The target is a type 1 glutamine amidotransferase from Desulfobulbaceae.

Target sequence: MPVSFLVIQHADWETPGKLLVQTTQQAGIRLEIAHIYRQSIPDPMAFDALLLLGGPPNVHEEKRYPFLREEKQLLRAWLAMNRPCLGFCLGHQLLADSLGAAVGANSQPSVGFTQGHLTHAGREHPIFSGISSPLSLFKWHAQAVQTPLPRDLVMLATSGQCVVEAFSVVDRPHIIGLQCDNHAAHPDDVRSWLSHDSNWIDSLPDSGQLFSDLPRQAKLHYEAIQTDFTRIMNNFVNLVKKRRE

Starting nanobody, numbered sequentially along the chain: QVQLQESGGGLVQAGGSLRLSCAASGNTSILDSSGWYRQAPGKERELVASILSSGTTLYADSVKGRFTISRDNAKNTVYLQMNSLKPEDTAVYYCAAEDKNEPSTILRGFDPFDYWGQGTQVTVSS

Predicted complex (target, then binder):
């Protein structure tokens, strides 16, 4: 049976990025996208792994975004049953929150391309097998997972703009959070995000520079990010297959 | 304040069936998702079945296809139908439920539930 992923999408314009679609297609993975802001979640037992995308909500905004309530119920049950999960951006924060970590404002918004650095635990973790440190990260967030992490969580990566760039669960390497949005670092995705989220970007101190620089930076960083992200996704697929046995 | 009471445990031969019930009493309007945990001697407690507020169900791999969780909202009761029982299913079974009004951002050992029953023993003989 082919490996299948349930992908949780939180807004119309924050779709699975071209890199996520390409790498999972190349690995023979069946993706099903749940648009939870307008539809009920499909039967999660039909899937081998849960992927959580980013989105506009902050983690604790259940009143504004009622779909977060059921998403958190699903995530807590999913994690309690020790099932594979990979979260990006908001998804990384939802995952961390469900595992007892604090989530709050980052010291400053992090938008654009920056370098991430693997910790010792990150260099040893299967998700980063074959990945060199530093690595390029595509960032698009104002909230972050806060330190100290609960004892069961281990930090895998950090950067100058965000302390917790990646984490996993001790003895459960198939549960991973990534603050970055490398799945959507394709230049077409970056242009789409600039267009759809222009009001927020325009509110930032460096907005003029961001609009002019991000499309160019996306082209500059794409080949390296594509190589690394393809490896990361293949590593995740291997973790899912190992858990399936 | 909510109280959960399990019933339906007992001794059964391998291949047999049991149906556990979890009756909720008190301020049950605050209850949200529910689940069944089990704990065998010397083992950690594990979530074997969960039912979300939407009615969506989840199962541990060890019981998938054999156990079915369901809910009767009129009776404030959650059920666990256990078929094709194996000696490995021998454990104390606990029902648990989440409080929809509590802002829960911290899981204790990945345990999302606020209310717990006393447990009911299930013993499967070979």

All structures and outcomes here are computed predictions, not experimental measurements.

## Variant 1: L58Y/S104L

For L58Y/S104L, the model predicts severely impaired binding relative to the starting design. The binder's L58, in CDR2, lies against a largely hydrophobic target patch formed by P44, M45, L74, A77, W78 and M81, while S104 in CDR3 only grazes target R76. The variant cannot be placed reliably on the target. Tyrosine may be too large for the patch, but this pair does not separate the two substitutions.

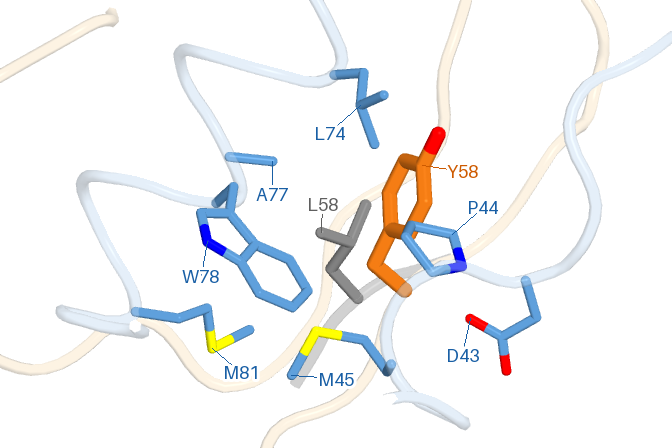
L58Y beside target P44, M45, L74, A77, W78 and M81, with the old side chain gray, the new one orange and target residues blue. Dashes in these pictures mark polar contacts in a single prediction; a bond that most other predictions lack is treated as absent in the text.

## Variant 2: I106V

If I106V were made, binding would probably stay about the same. The CDR3 isoleucine brushes target D97 and G100, and the shorter valine keeps no consistent contact. Losing so marginal an interaction appears to cost little.

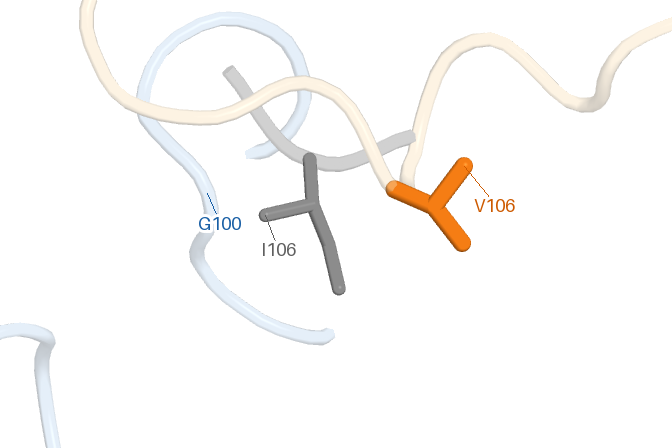
I106V with target G100.

## Variant 3: L58T/Y59L

With L58T/Y59L, predicted binding is greatly diminished. Both substitutions affect CDR2 contacts, L58 with the hydrophobic patch and Y59 with target M45, and no dependable pose emerges. The smaller, more polar threonine plausibly covers the patch poorly, although Y59L may contribute.

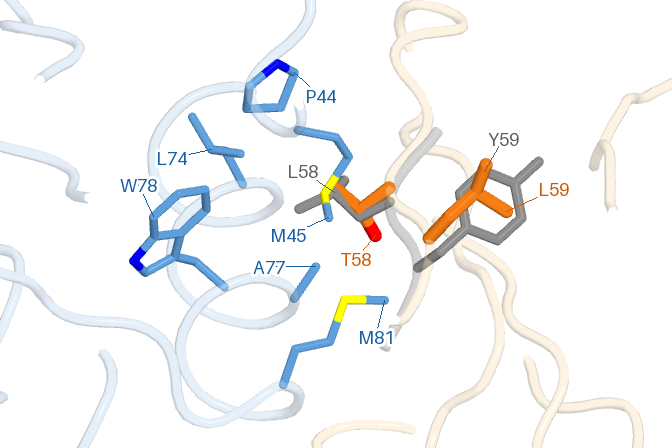
L58T/Y59L near target P44, M45, L74, A77, W78 and M81.

## Variant 4: L58D

The model predicts severely impaired binding for L58D. This substitution alone leaves the complex without a credible pose. Aspartate would remove leucine's nonpolar contacts and bury a charge against target residues such as L74, W78 and M81, which likely explains the loss.

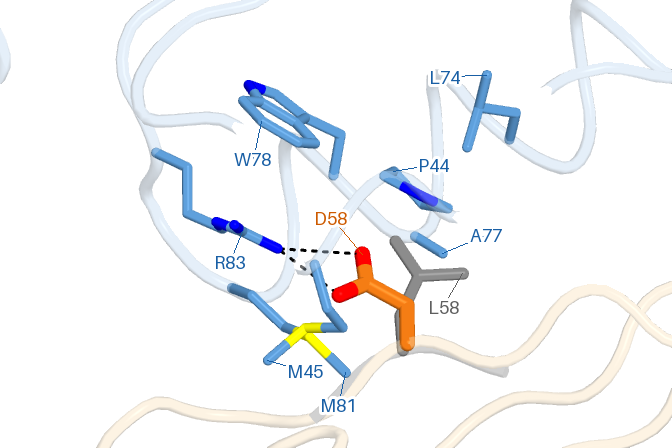
L58D with target P44, M45, L74, A77, W78, M81 and R83.

## Variant 5: F110Y

Were F110Y introduced, binding would be expected to change little. The CDR3 phenylalanine rests against target A80, L99, V169 and R172, and tyrosine keeps all of these but V169. The shared ring seems sufficient, with no evident benefit from the hydroxyl.

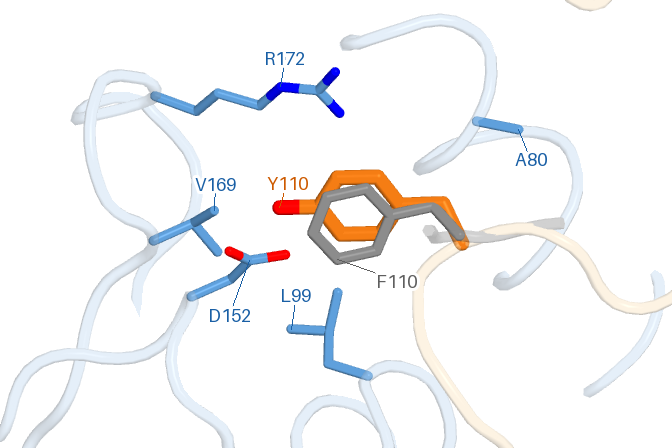
F110Y among target A80, L99, D152, V169 and R172.

## Variant 6: S53N/T57I

In the presence of S53N/T57I, modelled binding is diminished. In CDR2, S53 hydrogen-bonds to target Q73 through both backbone and side chain, whereas asparagine keeps only the backbone bond. Binder position 57 stays at the fringe of target D43, P44 and M45, but neighboring Y59 loses its contact with M45. Either loss could account for the decline.

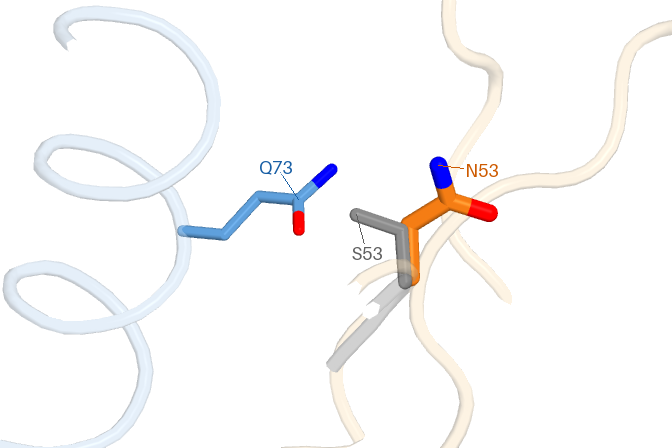
S53N beside target Q73.

## Variant 7: D32M/S54D

For D32M/S54D, the prediction is severely impaired binding. D32 in CDR1 forms a salt bridge with target R69 and a hydrogen bond to Q73, and S54 in CDR2 hydrogen-bonds to target E70. The variant has no reliable pose. Methionine cannot form the salt bridge, and aspartate would put a negative charge beside E70, so both substitutions are plausible causes.

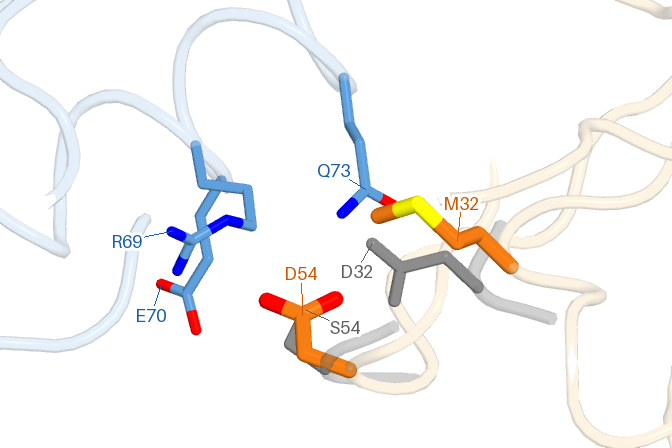
D32M/S54D with target R69, E70 and Q73.

## Variant 8: S50F/S54H

If S50F/S54H were made, binding would probably be compromised. The binder's S50 has only faint contact with target A77 and M81, while phenylalanine lies against Q73 and A77. Histidine at binder position 54 still touches target E70 but lacks serine's hydrogen bond. That loss, or crowding by the larger side chains, may outweigh the added contact.

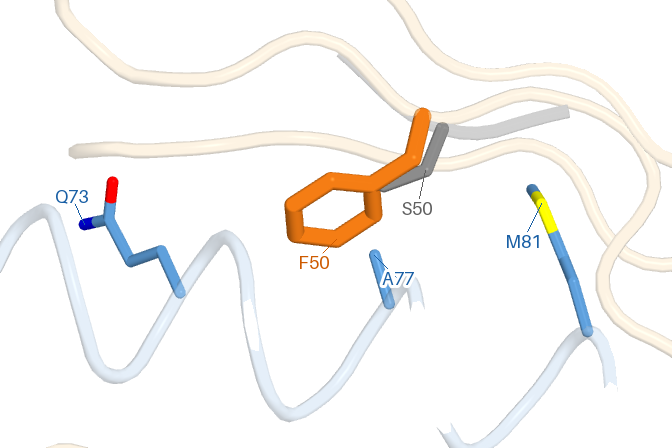
S50F near target Q73, A77 and M81.

## Variant 9: T57I/K100D

With T57I/K100D, predicted binding is reduced. K100 in CDR3 sits near the like-charged target R69, yet aspartate forms no lasting contact in its place, and I57 remains peripheral. The binder's D32 also loses its bonds to target R69 and Q73, and Y59 again leaves target M45. These indirect losses may explain the result, though neither substitution is isolated.

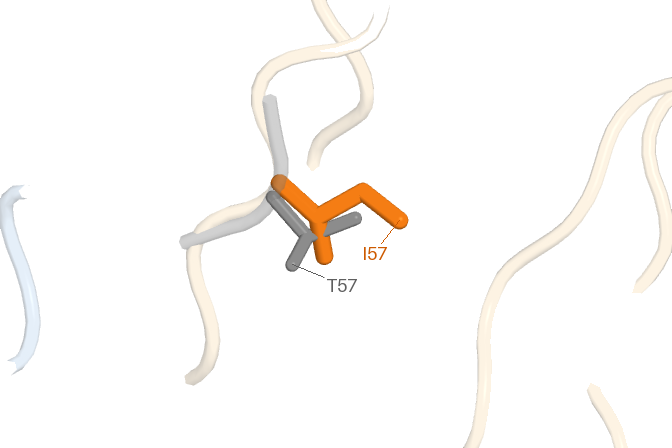
T57I, with no target residue close enough to be drawn.

## Variant 10: P112Y

The model predicts improved binding for P112Y. Proline at this CDR3 position touches only target R76, whereas tyrosine also reaches A77 and A80. The small alanine side chains probably leave room for a ring to lie along the target helix. This variant becomes the best design so far, and subsequent variants carry P112Y.

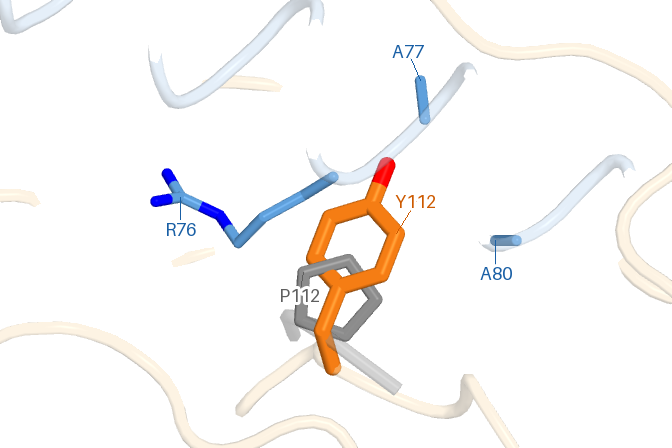
P112Y against target R76, A77 and A80.

## Variant 11: L58Y

If L58Y were made on its own, binding would probably be severely compromised relative to the best design so far. Leucine's contacts with the hydrophobic patch give way to an uncertain pose, this time without S104L. Tyrosine, threonine and aspartate all appear in sharply weaker predictions, suggesting that the patch needs both leucine's size and its nonpolar character.

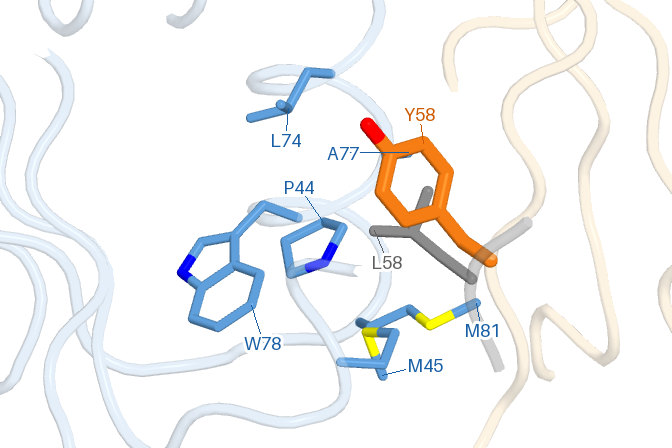
L58Y with target P44, M45, L74, A77, W78 and M81.

## Variant 12: L107F

In the presence of L107F, modelled binding is essentially unaffected. L107 in CDR3, which touched target S98 in the starting design, has no persistent contact in the best design so far. Phenylalanine only skims target G100, so its extra bulk apparently adds little.

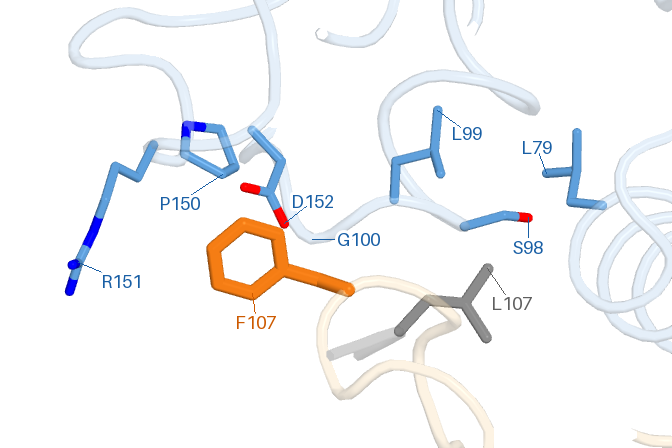
L107F near target L79, S98, L99, G100 and D152.

## Variant 13: S54N/K100W

For S54N/K100W, the model predicts impaired binding. Asparagine preserves serine's hydrogen bond and close contact with target E70. Tryptophan removes the binder's positive charge near target R69 and lies against that residue. Both look acceptable, so the contacts do not explain the decline.

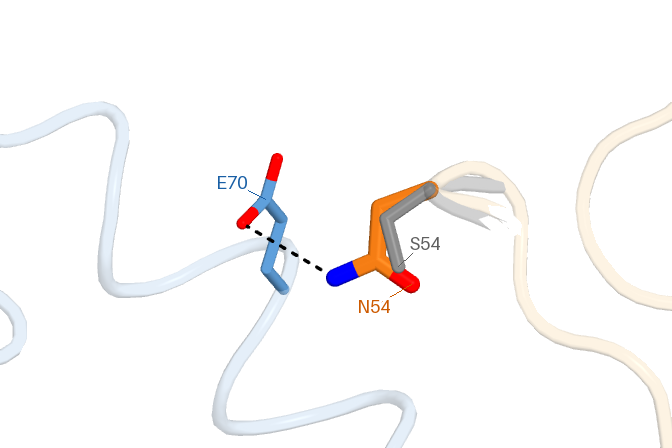
S54N beside target E70.

## Variant 14: Y112W

Were Y112W introduced, binding would probably be little changed. Tryptophan covers the same target residues as tyrosine: R76, A77 and A80. Elsewhere, the binder's E98 gains a hydrogen bond to target Q73, while S54 fits less closely against target E70. Either ring seems to suit the site, and tyrosine is retained.

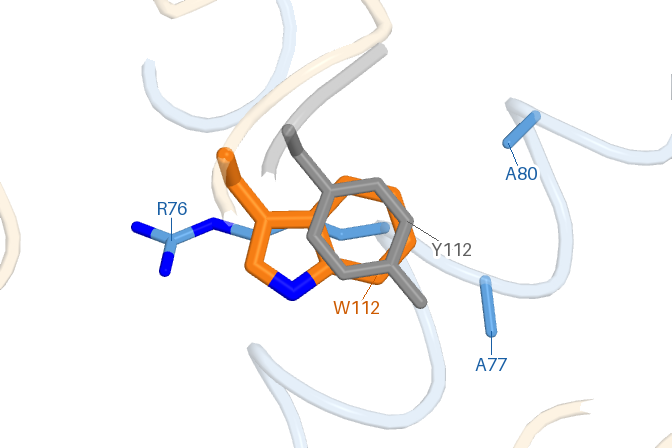
Y112W against target R76, A77 and A80.

## Variant 15: I106V/R108P

With I106V/R108P, predicted binding is enhanced. Neither original CDR3 residue holds a stable contact in the best design so far. V106 now nestles against target R76 and L79 and forms a backbone-to-backbone hydrogen bond with S98, while P108 only brushes target D152. The binder's Y112 also gains a hydrogen bond to the backbone of target A77.

Proline may favor a loop shape that brings V106 into place. However, I106V was neutral only in a design lacking P112Y, and R108P is never tested alone, so the gain belongs to the pair. Both substitutions are carried forward in the new best design so far.

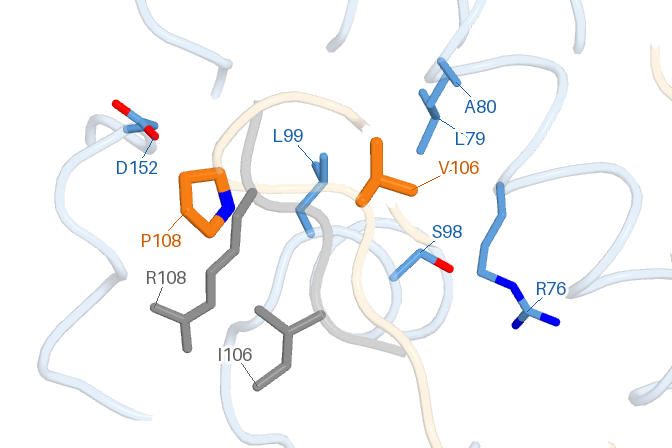
I106V/R108P with target R76, L79, A80, S98, L99 and D152, the old binder laid onto the new pose.

## Variant 16: Y59V/K100R

For Y59V/K100R, the model predicts essentially unaltered binding. Valine reduces tyrosine's contact with target M45 to light touches on M45 and M81. Arginine, like lysine in the best design so far, lies against target R69, but brings like charges closer together. The binder's D32 gains some contact with target Q73. These small shifts may offset one another, and neither substitution is kept.

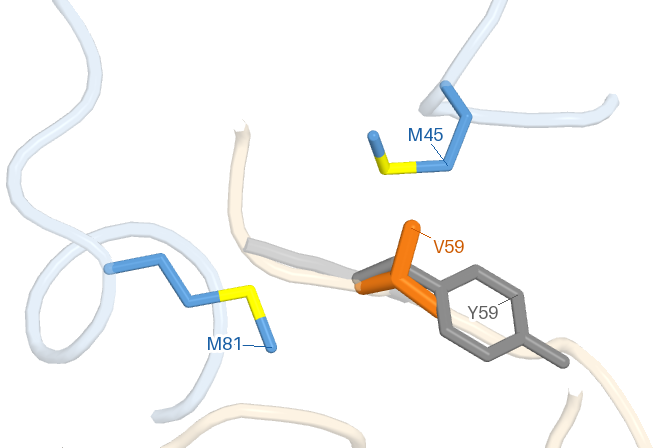
Y59V near target M45 and M81.

## Final design and target preferences

The best design overall is variant 15, carrying I106V/R108P/P112Y. Its modelled interface is well defined, and its predicted binding is far better than that of the starting design.

Final sequence: QVQLQESGGGLVQAGGSLRLSCAASGNTSILDSSGWYRQAPGKERELVASILSSGTTLYADSVKGRFTISRDNAKNTVYLQMNSLKPEDTAVYYCAAEDKNEPSTVLPGFDYFDYWGQGTQVTVSS

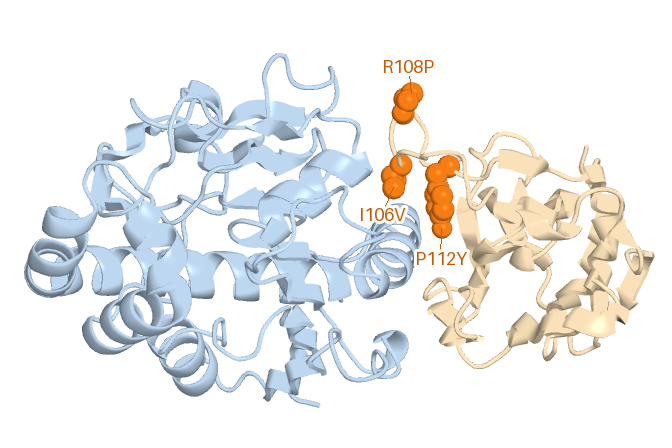
The final complex, with the target pale blue, the binder pale orange and side chains that differ from the start shown as orange spheres.

The predictions favor leucine at binder position 58, filling the target patch of P44, M45, L74, A77, W78 and M81. Charged or bulky aromatic replacements should be avoided there, and probably small polar ones too.

Beside that patch, they favor keeping the binder's polar network: acidic D32 for target R69 and Q73, and the small hydroxyl side chains of S53 and S54 for Q73 and E70. Every variant altering these positions fares worse, though always alongside a second substitution. The same caveat applies to avoiding T57I and S50F. The binder's salt bridges from D61 to target R83 and R243, and from E98 to target R76, persist but are untested.

In CDR3, the predictions favor tyrosine or tryptophan at position 112, over target R76, A77 and A80, and accept phenylalanine or tyrosine at 110. They also favor V106 together with P108, which seats the loop against target L79 and S98. Extra bulk at binder position 107 brings no predicted gain, and neither does any tested variant that replaces K100.